Client: The target is the Pyridoxamine 5'-phosphate oxidase N-terminal domain-containing protein from Bacteria.
Target sequence: MKTTIDSTIKQYINQSVLCWLATLDEDHFPNVSPKEMFTCIDDKTLLIANIASPNSVRNIRVHNKVCVSFIDVFVQKGYKVKGIARIIEKNDIDFETKAGIIKSLFTDKFPIHELIEIEVQKIALIQAPSYVLFPEITAEEQIESAKQTYHKQL
Starting binder sequence: GELSKEVKKLLKEVRKKYKKLSKKFEAKKGSLSIKDVMKIGARLYNISEFLEYADSPDFADSSYSEEDKLELLDFAMDAIKNSHIDTLQ

Backbone model:
Amino acid sequence: MKTTIDSTIKQYINQSVLCWLATLDEDHFPNVSPKEMFTCIDDKTLLIANIASPNSVRNIRVHNKVCVSFIDVFVQKGYKVKGIARIIEKNDIDFETKAGIIKSLFTDKFPIHELIEIEVQKIALIQAPSYVLFPEITAEEQIESAKQTYHKQL
Amino acid sequence: GELSKEVKKLLKEVRKKYKKLSKKFEAKKGSLSIKDVMKIGARLYNISEFLEYADSPDFADSSYSEEDKLELLDFAMDAIKNSHIDTLQ
């Protein structure tokens, strides 16, 4: 089980259009919401801008253990990251610096209401069984297989 | 409790703008890039999830002050306005 973000995991983070943030509500039911503006700021820290999900922030304030996943459905690989979240609010000392990181990577046209900062605890690979069964299989082969499954226009 | 008149009014405005954005997105999504479909879809889903919460007794009975409730609704409104749907022509 990995505990740090290496260069491969960073590539998946940078190339993913969405990540999926799992939180617990106050009744301890899981909730999953898509996030579009996220990055790592070092090898133990994910940063997510909250632009449209008050529910995720509300859940984190009650229970701060979270899971973030991102996957490339064509490569058929990705990662899930378990971590401890905190909310960075506009009046926090480090808000402007960390919001600036997000704005420099994406766009400055969205007001960022809060940031979700996640301290990485555990990282697990998500991959198609074919990678395990056939160790020599390439990402290019898996991409082509996925295209056949989803049709070329996908 | 019960939502104030101001909170109820803003909630209705957010729902109206959400419905307008949703209709425009559905009409135009065939001409959008895959990345834009995913991003706008995610925003619409998150807003709909919040509106479901806001319509529930849990929002009215929450520990949020009236100011907090208005701020959350303004946040949802800002997310709608900044979705750049106007460039979907």
Every structure here, and every effect on binding, is computed by a structure prediction model that scores the interface; none of it is measured.

Client: The first mutant is K35R + E71L + N82T. Residue 35 is on the binder's helix 2, and 71 and 82 are on helix 3. How does it compare with the starting design?

Consultant: It is predicted to bind far worse, so the starting design remains the running best. There, the binder's Lys35 lies against the target's Val17, Glu71 hydrogen-bonds to His113, and Asn82 rests on Phe110. The model finds no placement it trusts for the mutant, so no new contacts can be read. Leu71 cannot make a side-chain hydrogen bond, which may contribute, but the three replacements are not separated.

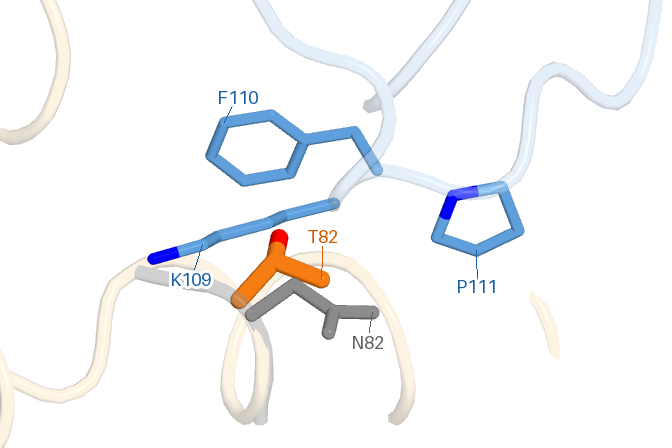
Close-up of N82T near the target's Lys109, Phe110 and Pro111, with the old side chain in gray, the new one in orange and target residues in blue; the mutant is laid onto the earlier design's pose. Each close-up shows one of several predicted models, with close polar atoms joined by dashes; only those that persist from model to model count as bonds in the text.

Client: Next is F75M, in the middle of helix 3. An aromatic ring gives way to a flexible, still greasy chain. What happens?

Consultant: This mutant ranks higher and becomes the running best. Phe75 touches the target's Asn50, Ile51, Ala52, Pro54 and His113. Met75 keeps Asn50, Ile51 and His113 but gives up Ala52 and Pro54. With fewer contacts than before, the predicted gain isn't explained by the contacts.

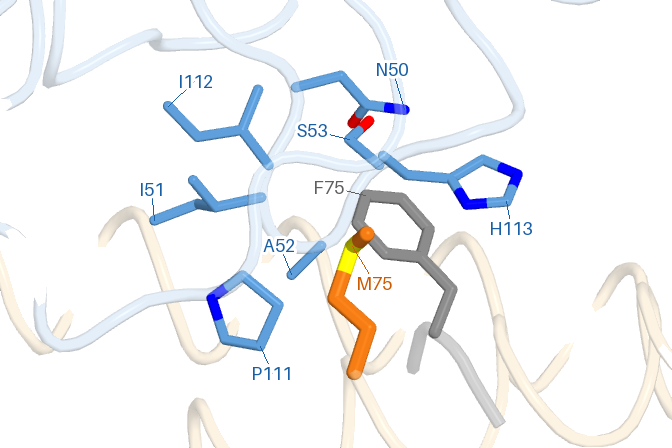
Close-up of F75M with the target's Asn50, Ile51, Ala52, Ser53, Pro111, Ile112 and His113.

Client: With Met75 in place, what does A79D do? It puts a charged acid one helical turn further along helix 3.

Consultant: It is predicted to bind far worse, and the Met75 design stays the running best. Ala79 only grazes the target's Ala52 and Phe110, yet with Asp79 the model no longer settles on a dependable pose. A likely reason is that a charged side chain is poorly suited to a spot beside a small nonpolar residue and an aromatic ring.

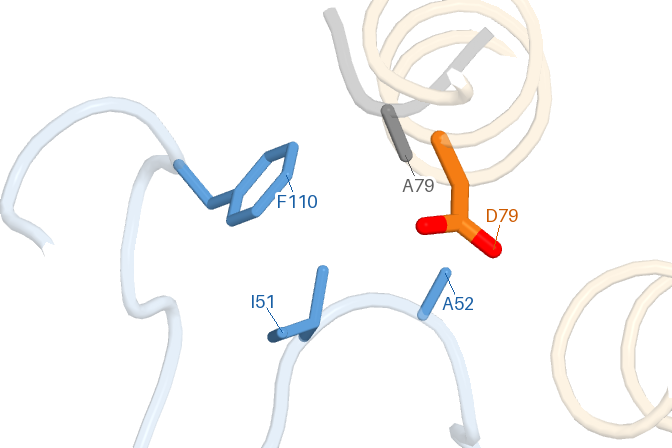
Close-up of A79D beside the target's Ile51, Ala52 and Phe110.

Client: Now N46Y + I47W + D58A. The first two put large aromatics on helix 2, and the third removes a charge from a loop.

Consultant: The prediction falls a long way, and the running best is unchanged. Asn46 uses its side chain to hydrogen-bond to the backbone of the target's Pro34 and also sits against Ala52 and Ser53. Ile47 has only a glancing touch on Ala52, and Asp58 has no lasting contact. The mutant has no reliable pose. Crowding by Tyr46 and Trp47 is a plausible cause, though the trial cannot say which replacement matters.

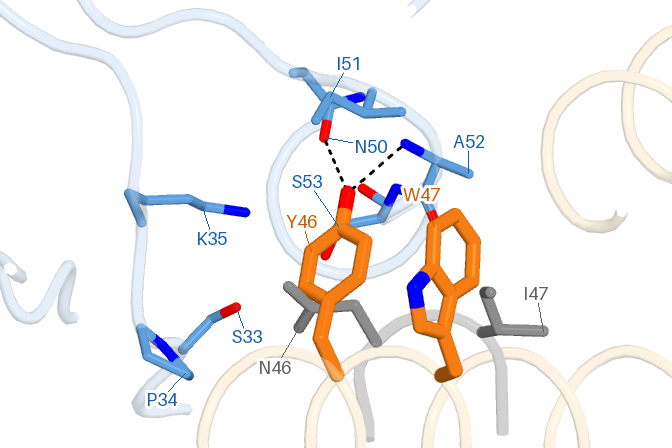
Close-up of N46Y and I47W with the target's Ser33, Pro34, Lys35, Asn50, Ile51, Ala52 and Ser53.

Client: What about a subtler change at the same position, L32I + N46D? Residue 32 is in a loop, and Asp is almost the same size as Asn.

Consultant: Similar size doesn't rescue it: the mutant ranks far lower and is not carried forward. Asp46 still meets the target's Ser53 but loses the hydrogen bond to Pro34's backbone and the contact with Ala52. Nearby, Glu49 trades its hydrogen bond to Asn31 for one to Ser53, and Leu72 comes away from Pro54. Residue 32 doesn't hold onto the target in either version. Swapping a neutral amide for a negative charge probably upsets this site, although L32I is not ruled out.

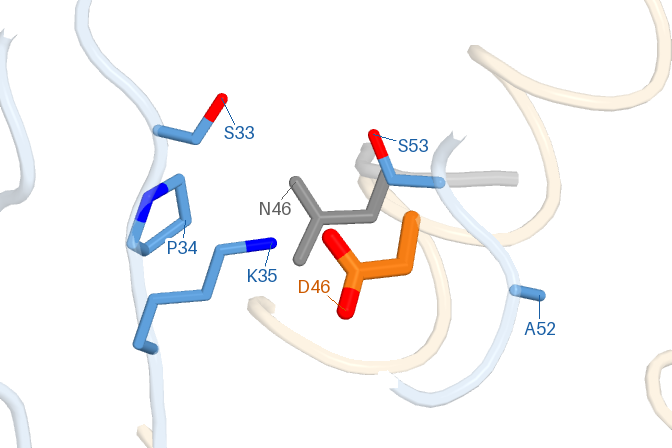
Close-up of N46D with the target's Ser33, Pro34, Lys35, Ala52 and Ser53.

Client: E49S is a single replacement on helix 2, from a long acid to a short hydroxyl. Does the site tolerate it?

Consultant: Apparently not; it is predicted to bind far worse, and the running best stands. Glu49's side chain hydrogen-bonds to the target's Asn31, while its backbone bonds to Asn55 and the residue sits against Asn55. Ser49 keeps only a light brush with Asn55. The likeliest reading is that Ser is too short to replace what Glu does. A new contact between the binder's Ile34 and the target's Leu154 does not make up for it.

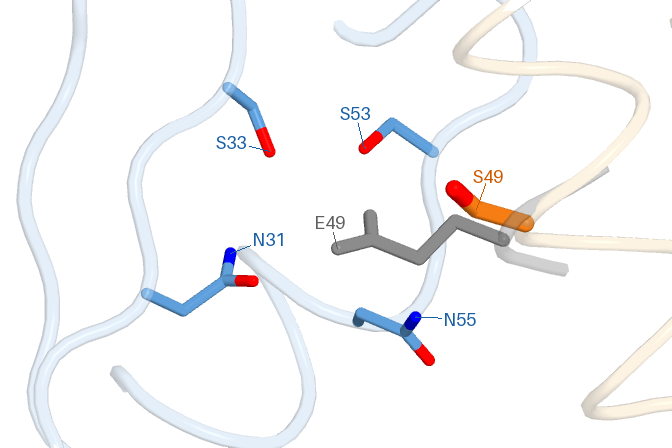
Close-up of E49S with the target's Asn31, Ser33, Ser53 and Asn55.

Client: S33K + F50A + M75Q comes next. It adds a charge in a loop, trims an aromatic on helix 2 to a methyl group, and makes residue 75 polar.

Consultant: The mutant is predicted to bind better and becomes the running best. Gln75 gains a hydrogen bond to the target's Asn50 and stays against His113, while Met75's contact with Ile51 goes. Ala50 still touches Pro54, as Phe50 did, and residue 33 makes no lasting contact before or after. A polar side chain plausibly suits Asn50, but the gain belongs to the three replacements together.

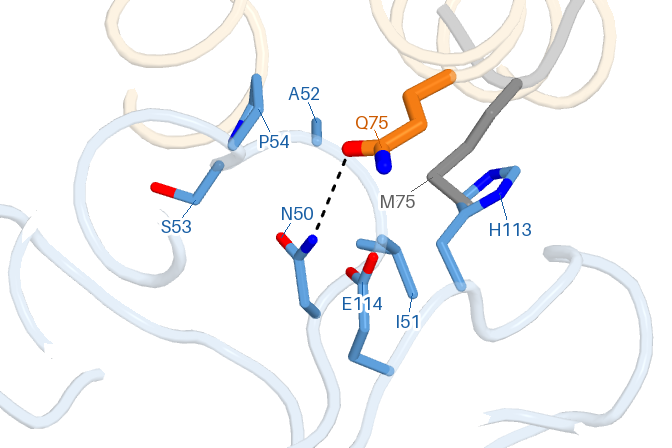
Close-up of M75Q with the target's Asn50, Ile51, Ala52, Ser53, Pro54, His113 and Glu114.

Client: On that new background, how does R43F + N82D fare? One replacement removes a positive charge from helix 2, and the other adds a negative one to helix 3.

Consultant: Far worse, by the prediction, so it is dropped. Arg43 forms a salt bridge with the target's Glu36 and lies on Phe110; Phe43 keeps only Phe110. Residue 82 moves from Lys109 and Phe110 to Pro111. The hydrogen bonds from Glu49 to Asn31 and from Gln75 to Asn50 also disappear. Losing the positive charge opposite Glu36 is a probable factor, but N82D could share the blame.

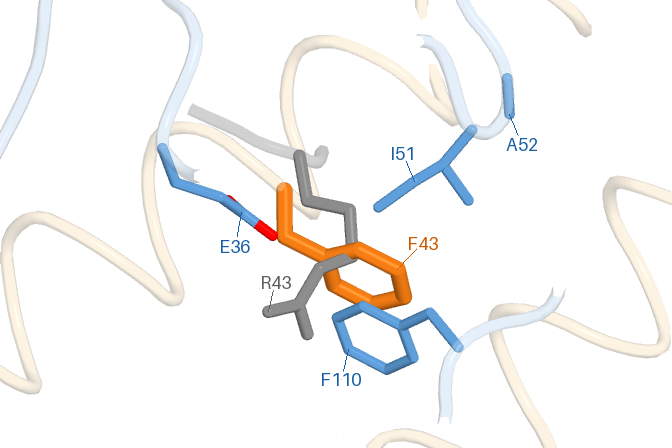
Close-up of R43F with the target's Glu36, Ile51, Ala52 and Phe110.

Client: K39R + A42I + D78S keeps the charge at 39, adds bulk at 42, and removes an acid at 78 on helix 3. Where does it land?

Consultant: It ranks far lower, and the running best holds. Lys39 touches the target's Val17 and Glu36, Ala42 nestles against Leu18 and Pro34, and Asp78 hydrogen-bonds to His113 while also touching Pro111. None of this can be traced in the mutant, whose pose is not trustworthy. Ile42 may be too bulky for the space that Ala42 fills, but nothing here isolates it.

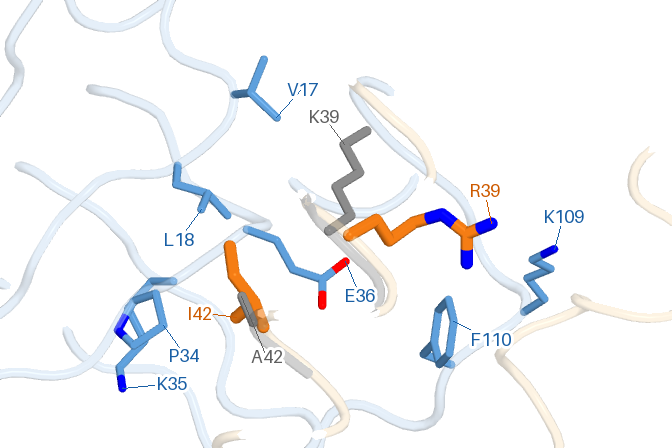
Close-up of K39R and A42I near the target's Val17, Leu18, Pro34, Lys35, Glu36, Lys109 and Phe110, with the mutant laid onto the earlier design's pose.

Client: Back to position 49 with E49N, which is polar but shorter and uncharged.

Consultant: This mutant is predicted to bind far worse and is set aside. Asn49 loses both hydrogen bonds, to the target's Asn31 and Asn55, and merely skims Asn55. The whole pose shifts: Asn46 leaves Ala52, Ala50 leaves Pro54, and Tyr64 leaves Arg58. Tyr45 gains a hydrogen bond to Val32's backbone, without rescuing the prediction. Being polar seems not to be enough here; the shorter, neutral side chain probably cannot stand in for Glu.

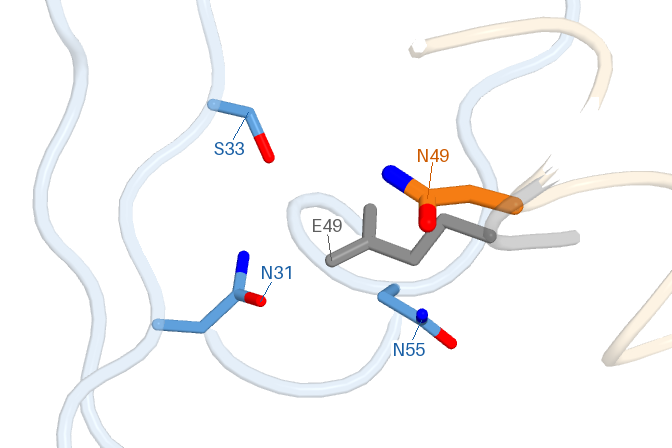
Close-up of E49N with the target's Asn31, Ser33 and Asn55.

Client: A79D returns, this time with Ala50 and Gln75 in the background. Does the new setting change the answer?

Consultant: No, it still ranks far lower, and the running best is kept. Ala79 lightly touches the target's Ile51, Ala52 and Phe110, and the Asp79 mutant again lacks a credible pose. The earlier inference still fits: an acid is probably unwelcome in these largely nonpolar surroundings.

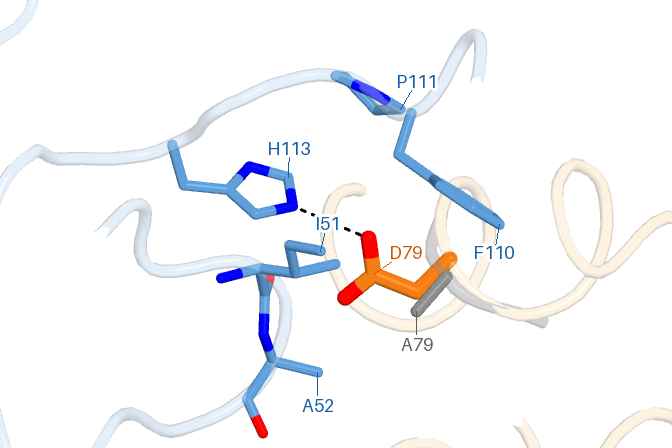
Close-up of A79D with the target's Ile51, Ala52, Phe110, Pro111 and His113.

Client: R43M + E49D + D78E changes three interface positions. Two of them keep their negative charge and differ from the original by one carbon in length.

Consultant: It is predicted to bind far worse, so nothing carries forward. The running best has Arg43 paired with the target's Glu36, Glu49 bonded to Asn31, and Asp78 bonded to His113. The model offers no dependable arrangement for the mutant. Met43 cannot form a salt bridge, which may matter, but the shared result doesn't show whether Asp49 or Glu78 would be tolerated alone.

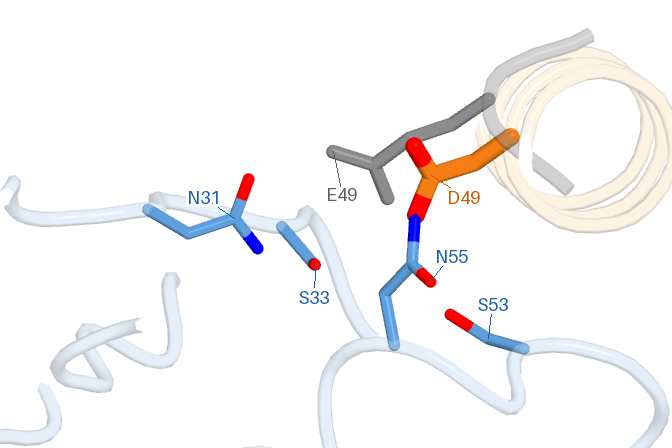
Close-up of E49D with the target's Asn31, Ser33, Ser53 and Asn55.

Client: R43Y tests position 43 by itself, with an aromatic that also carries a hydroxyl. Is that enough?

Consultant: It is not: the mutant ranks far lower, and the running best remains. Arg43 spans two partners, the salt bridge with the target's Glu36 and the contact with Phe110, and the Tyr43 mutant yields no pose to rely on. As this is a single replacement, the predicted loss belongs to it. The missing positive charge is the likely reason.

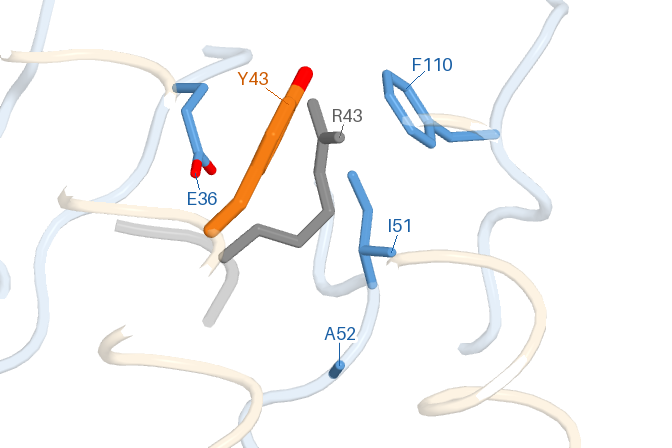
Close-up of R43Y with the target's Glu36, Ile51, Ala52 and Phe110.

Client: Y64F + Q75V + N82K removes a hydroxyl in a loop, makes 75 nonpolar, and adds a positive charge at 82.

Consultant: The prediction drops sharply, and the mutant is not kept. Phe64 loses Tyr64's contact with the target's Arg58. Val75 gives up the hydrogen bond to Asn50 and the contact with His113, leaving only a faint touch on Pro111. Lys82 stays on Phe110 but leaves Lys109. Val's side chain cannot hydrogen-bond, a plausible part of the loss, though the replacements are not separated.

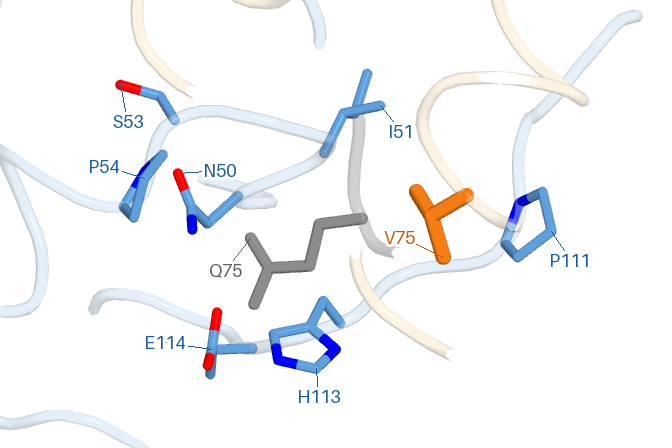
Close-up of Q75V with the target's Asn50, Ile51, Ser53, Pro54, Pro111, His113 and Glu114.

Client: L72Q + S83T swaps a greasy side chain on helix 3 for a polar one and adds a methyl group in the loop after it.

Consultant: It ranks higher and becomes the running best. Gln72 keeps Leu72's contact with the target's Pro54 and adds a hydrogen bond to Arg58. Tyr53 on helix 2 now hydrogen-bonds to Arg58 too. Residue 83 grazes Phe110 before and after. Gln probably suits Arg58 because it is polar where Leu is not, but the two replacements are only tested together.

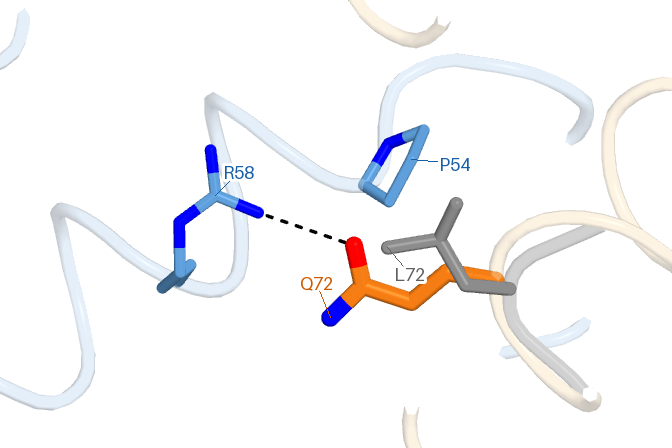
Close-up of L72Q with the target's Pro54 and Arg58.

Client: With Gln72 and Thr83 now present, what does Y45F + A79D do?

Consultant: It is predicted to bind worse, a plain loss rather than a large one, and the running best stays. Phe45 still rests on the target's Pro34, as Tyr45 does. Asp79 now has a confident position, touching Ala52, Phe110 and His113 and hydrogen-bonding to His113. Against that, Tyr53 loses its hydrogen bond to Arg58, Gln75 loses its own to Asn50, and Gln72 leaves Pro54. The new bond probably costs more than it brings, though Y45F may contribute.

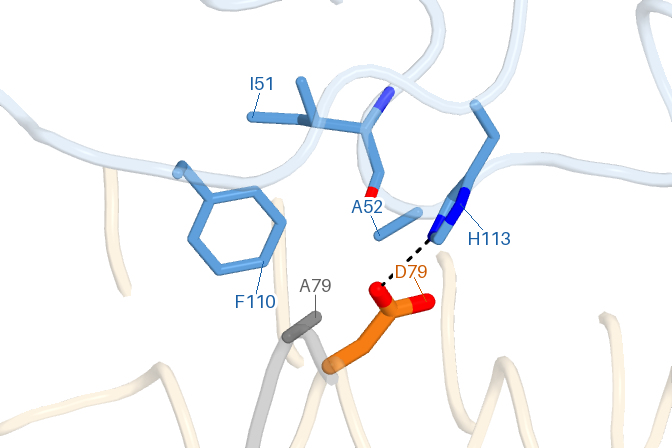
Close-up of A79D with the target's Ile51, Ala52, Phe110 and His113.

Client: E49H puts a ring at position 49, larger than Ser or Asn and still able to hydrogen-bond.

Consultant: It ranks far lower and is not adopted. Glu49's links to the target's Asn31 and Asn55 cannot be followed into the mutant, because its pose is unreliable. His differs from Glu in both shape and charge, and either could plausibly be the cause.

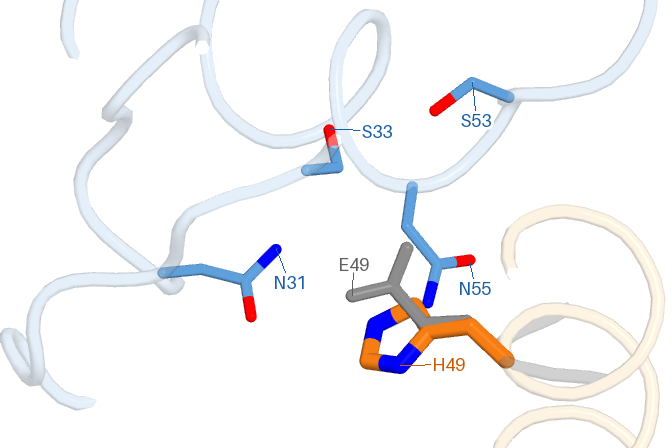
Close-up of E49H near the target's Asn31, Ser33, Ser53 and Asn55, with the mutant laid onto the earlier design's pose.

Client: Y53Q + D58K + T83E replaces an aromatic on helix 2, reverses a loop charge, and adds an acid near the end of the chain. The binder's Asp58 sits close to the target's Glu26, so does Lys58 help?

Consultant: Not in this company: the mutant is predicted to bind far worse, and the running best holds. Lys58 does form a salt bridge with the target's Asp27, and Glu83 rests on Phe110. But Gln53 gives up Tyr53's hydrogen bond and contact with Arg58 for a hydrogen bond to Asn55, and Glu49's backbone bond to Asn55 is lost. Losing the aromatic ring beside Arg58 may outweigh the new salt bridge, but the effects are not isolated.

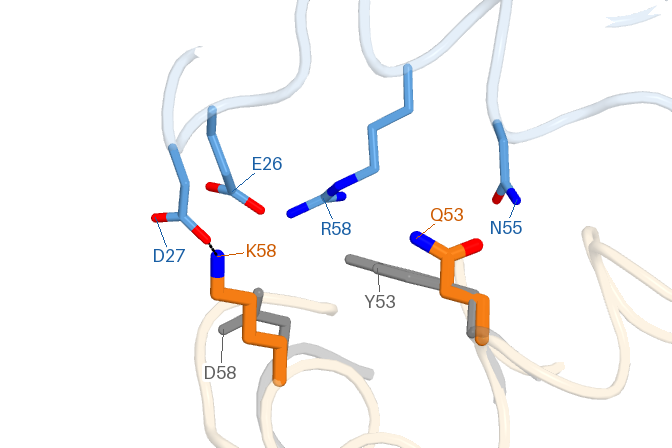
Close-up of Y53Q and D58K with the target's Glu26, Asp27, Asn55 and Arg58.

Client: Which design is the overall best?

Consultant: It is the L72Q + S83T mutant, which also carries S33K, F50A and M75Q. It is predicted to bind far better than the starting design.
Final binder sequence: GELSKEVKKLLKEVRKKYKKLSKKFEAKKGSLKIKDVMKIGARLYNISEALEYADSPDFADSSYSEEDKLEQLDQAMDAIKNTHIDTLQ

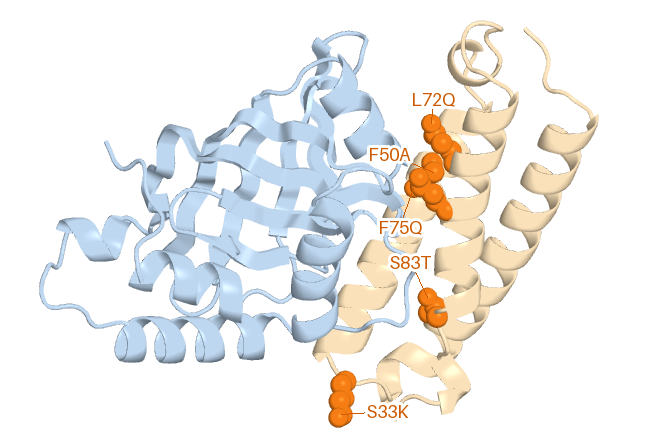
The whole final complex, with the target in pale blue, the binder in pale orange, and the side chains that differ from the start as orange spheres.

Client: What does this target want from a binder?

Consultant: The predictions favor two helices that meet it with well-placed polar and charged side chains among small nonpolar contacts. On helix 2, position 49 wants Glu, bonded to the target's Asn31 and Asn55: Ser, Asn and His each fail alone, and Asp fails in a group. Position 43 wants Arg, facing Glu36 and Phe110. Tyr fails there alone, and Phe and Met fail in combinations. Asn46 appears valuable for its bond to Pro34's backbone, since Asp and Tyr both accompany large losses, though never by themselves. Small Ala suits position 50 beside Pro54 and perhaps position 42 beside Leu18 and Pro34, while Tyr53 seems useful against Arg58.

On helix 3, position 75 does better with Met than with Phe, and Gln, which reaches Asn50 and His113, is part of a further gain; Val appears in a losing group. Gln72 is favored next to Pro54 and Arg58, with the caveat that it arrives with Thr83. Asp78, bonded to His113, is best left alone until it is tested singly.

The clearest things to avoid are an acid at position 79, which fails alone on two backgrounds, loss of the positive charge at 43, and any shortening or neutralizing of Glu49. A new hydrogen bond or salt bridge is no guarantee either: Asp79 and Lys58 each gain one in mutants that still rank lower, as contacts elsewhere are lost.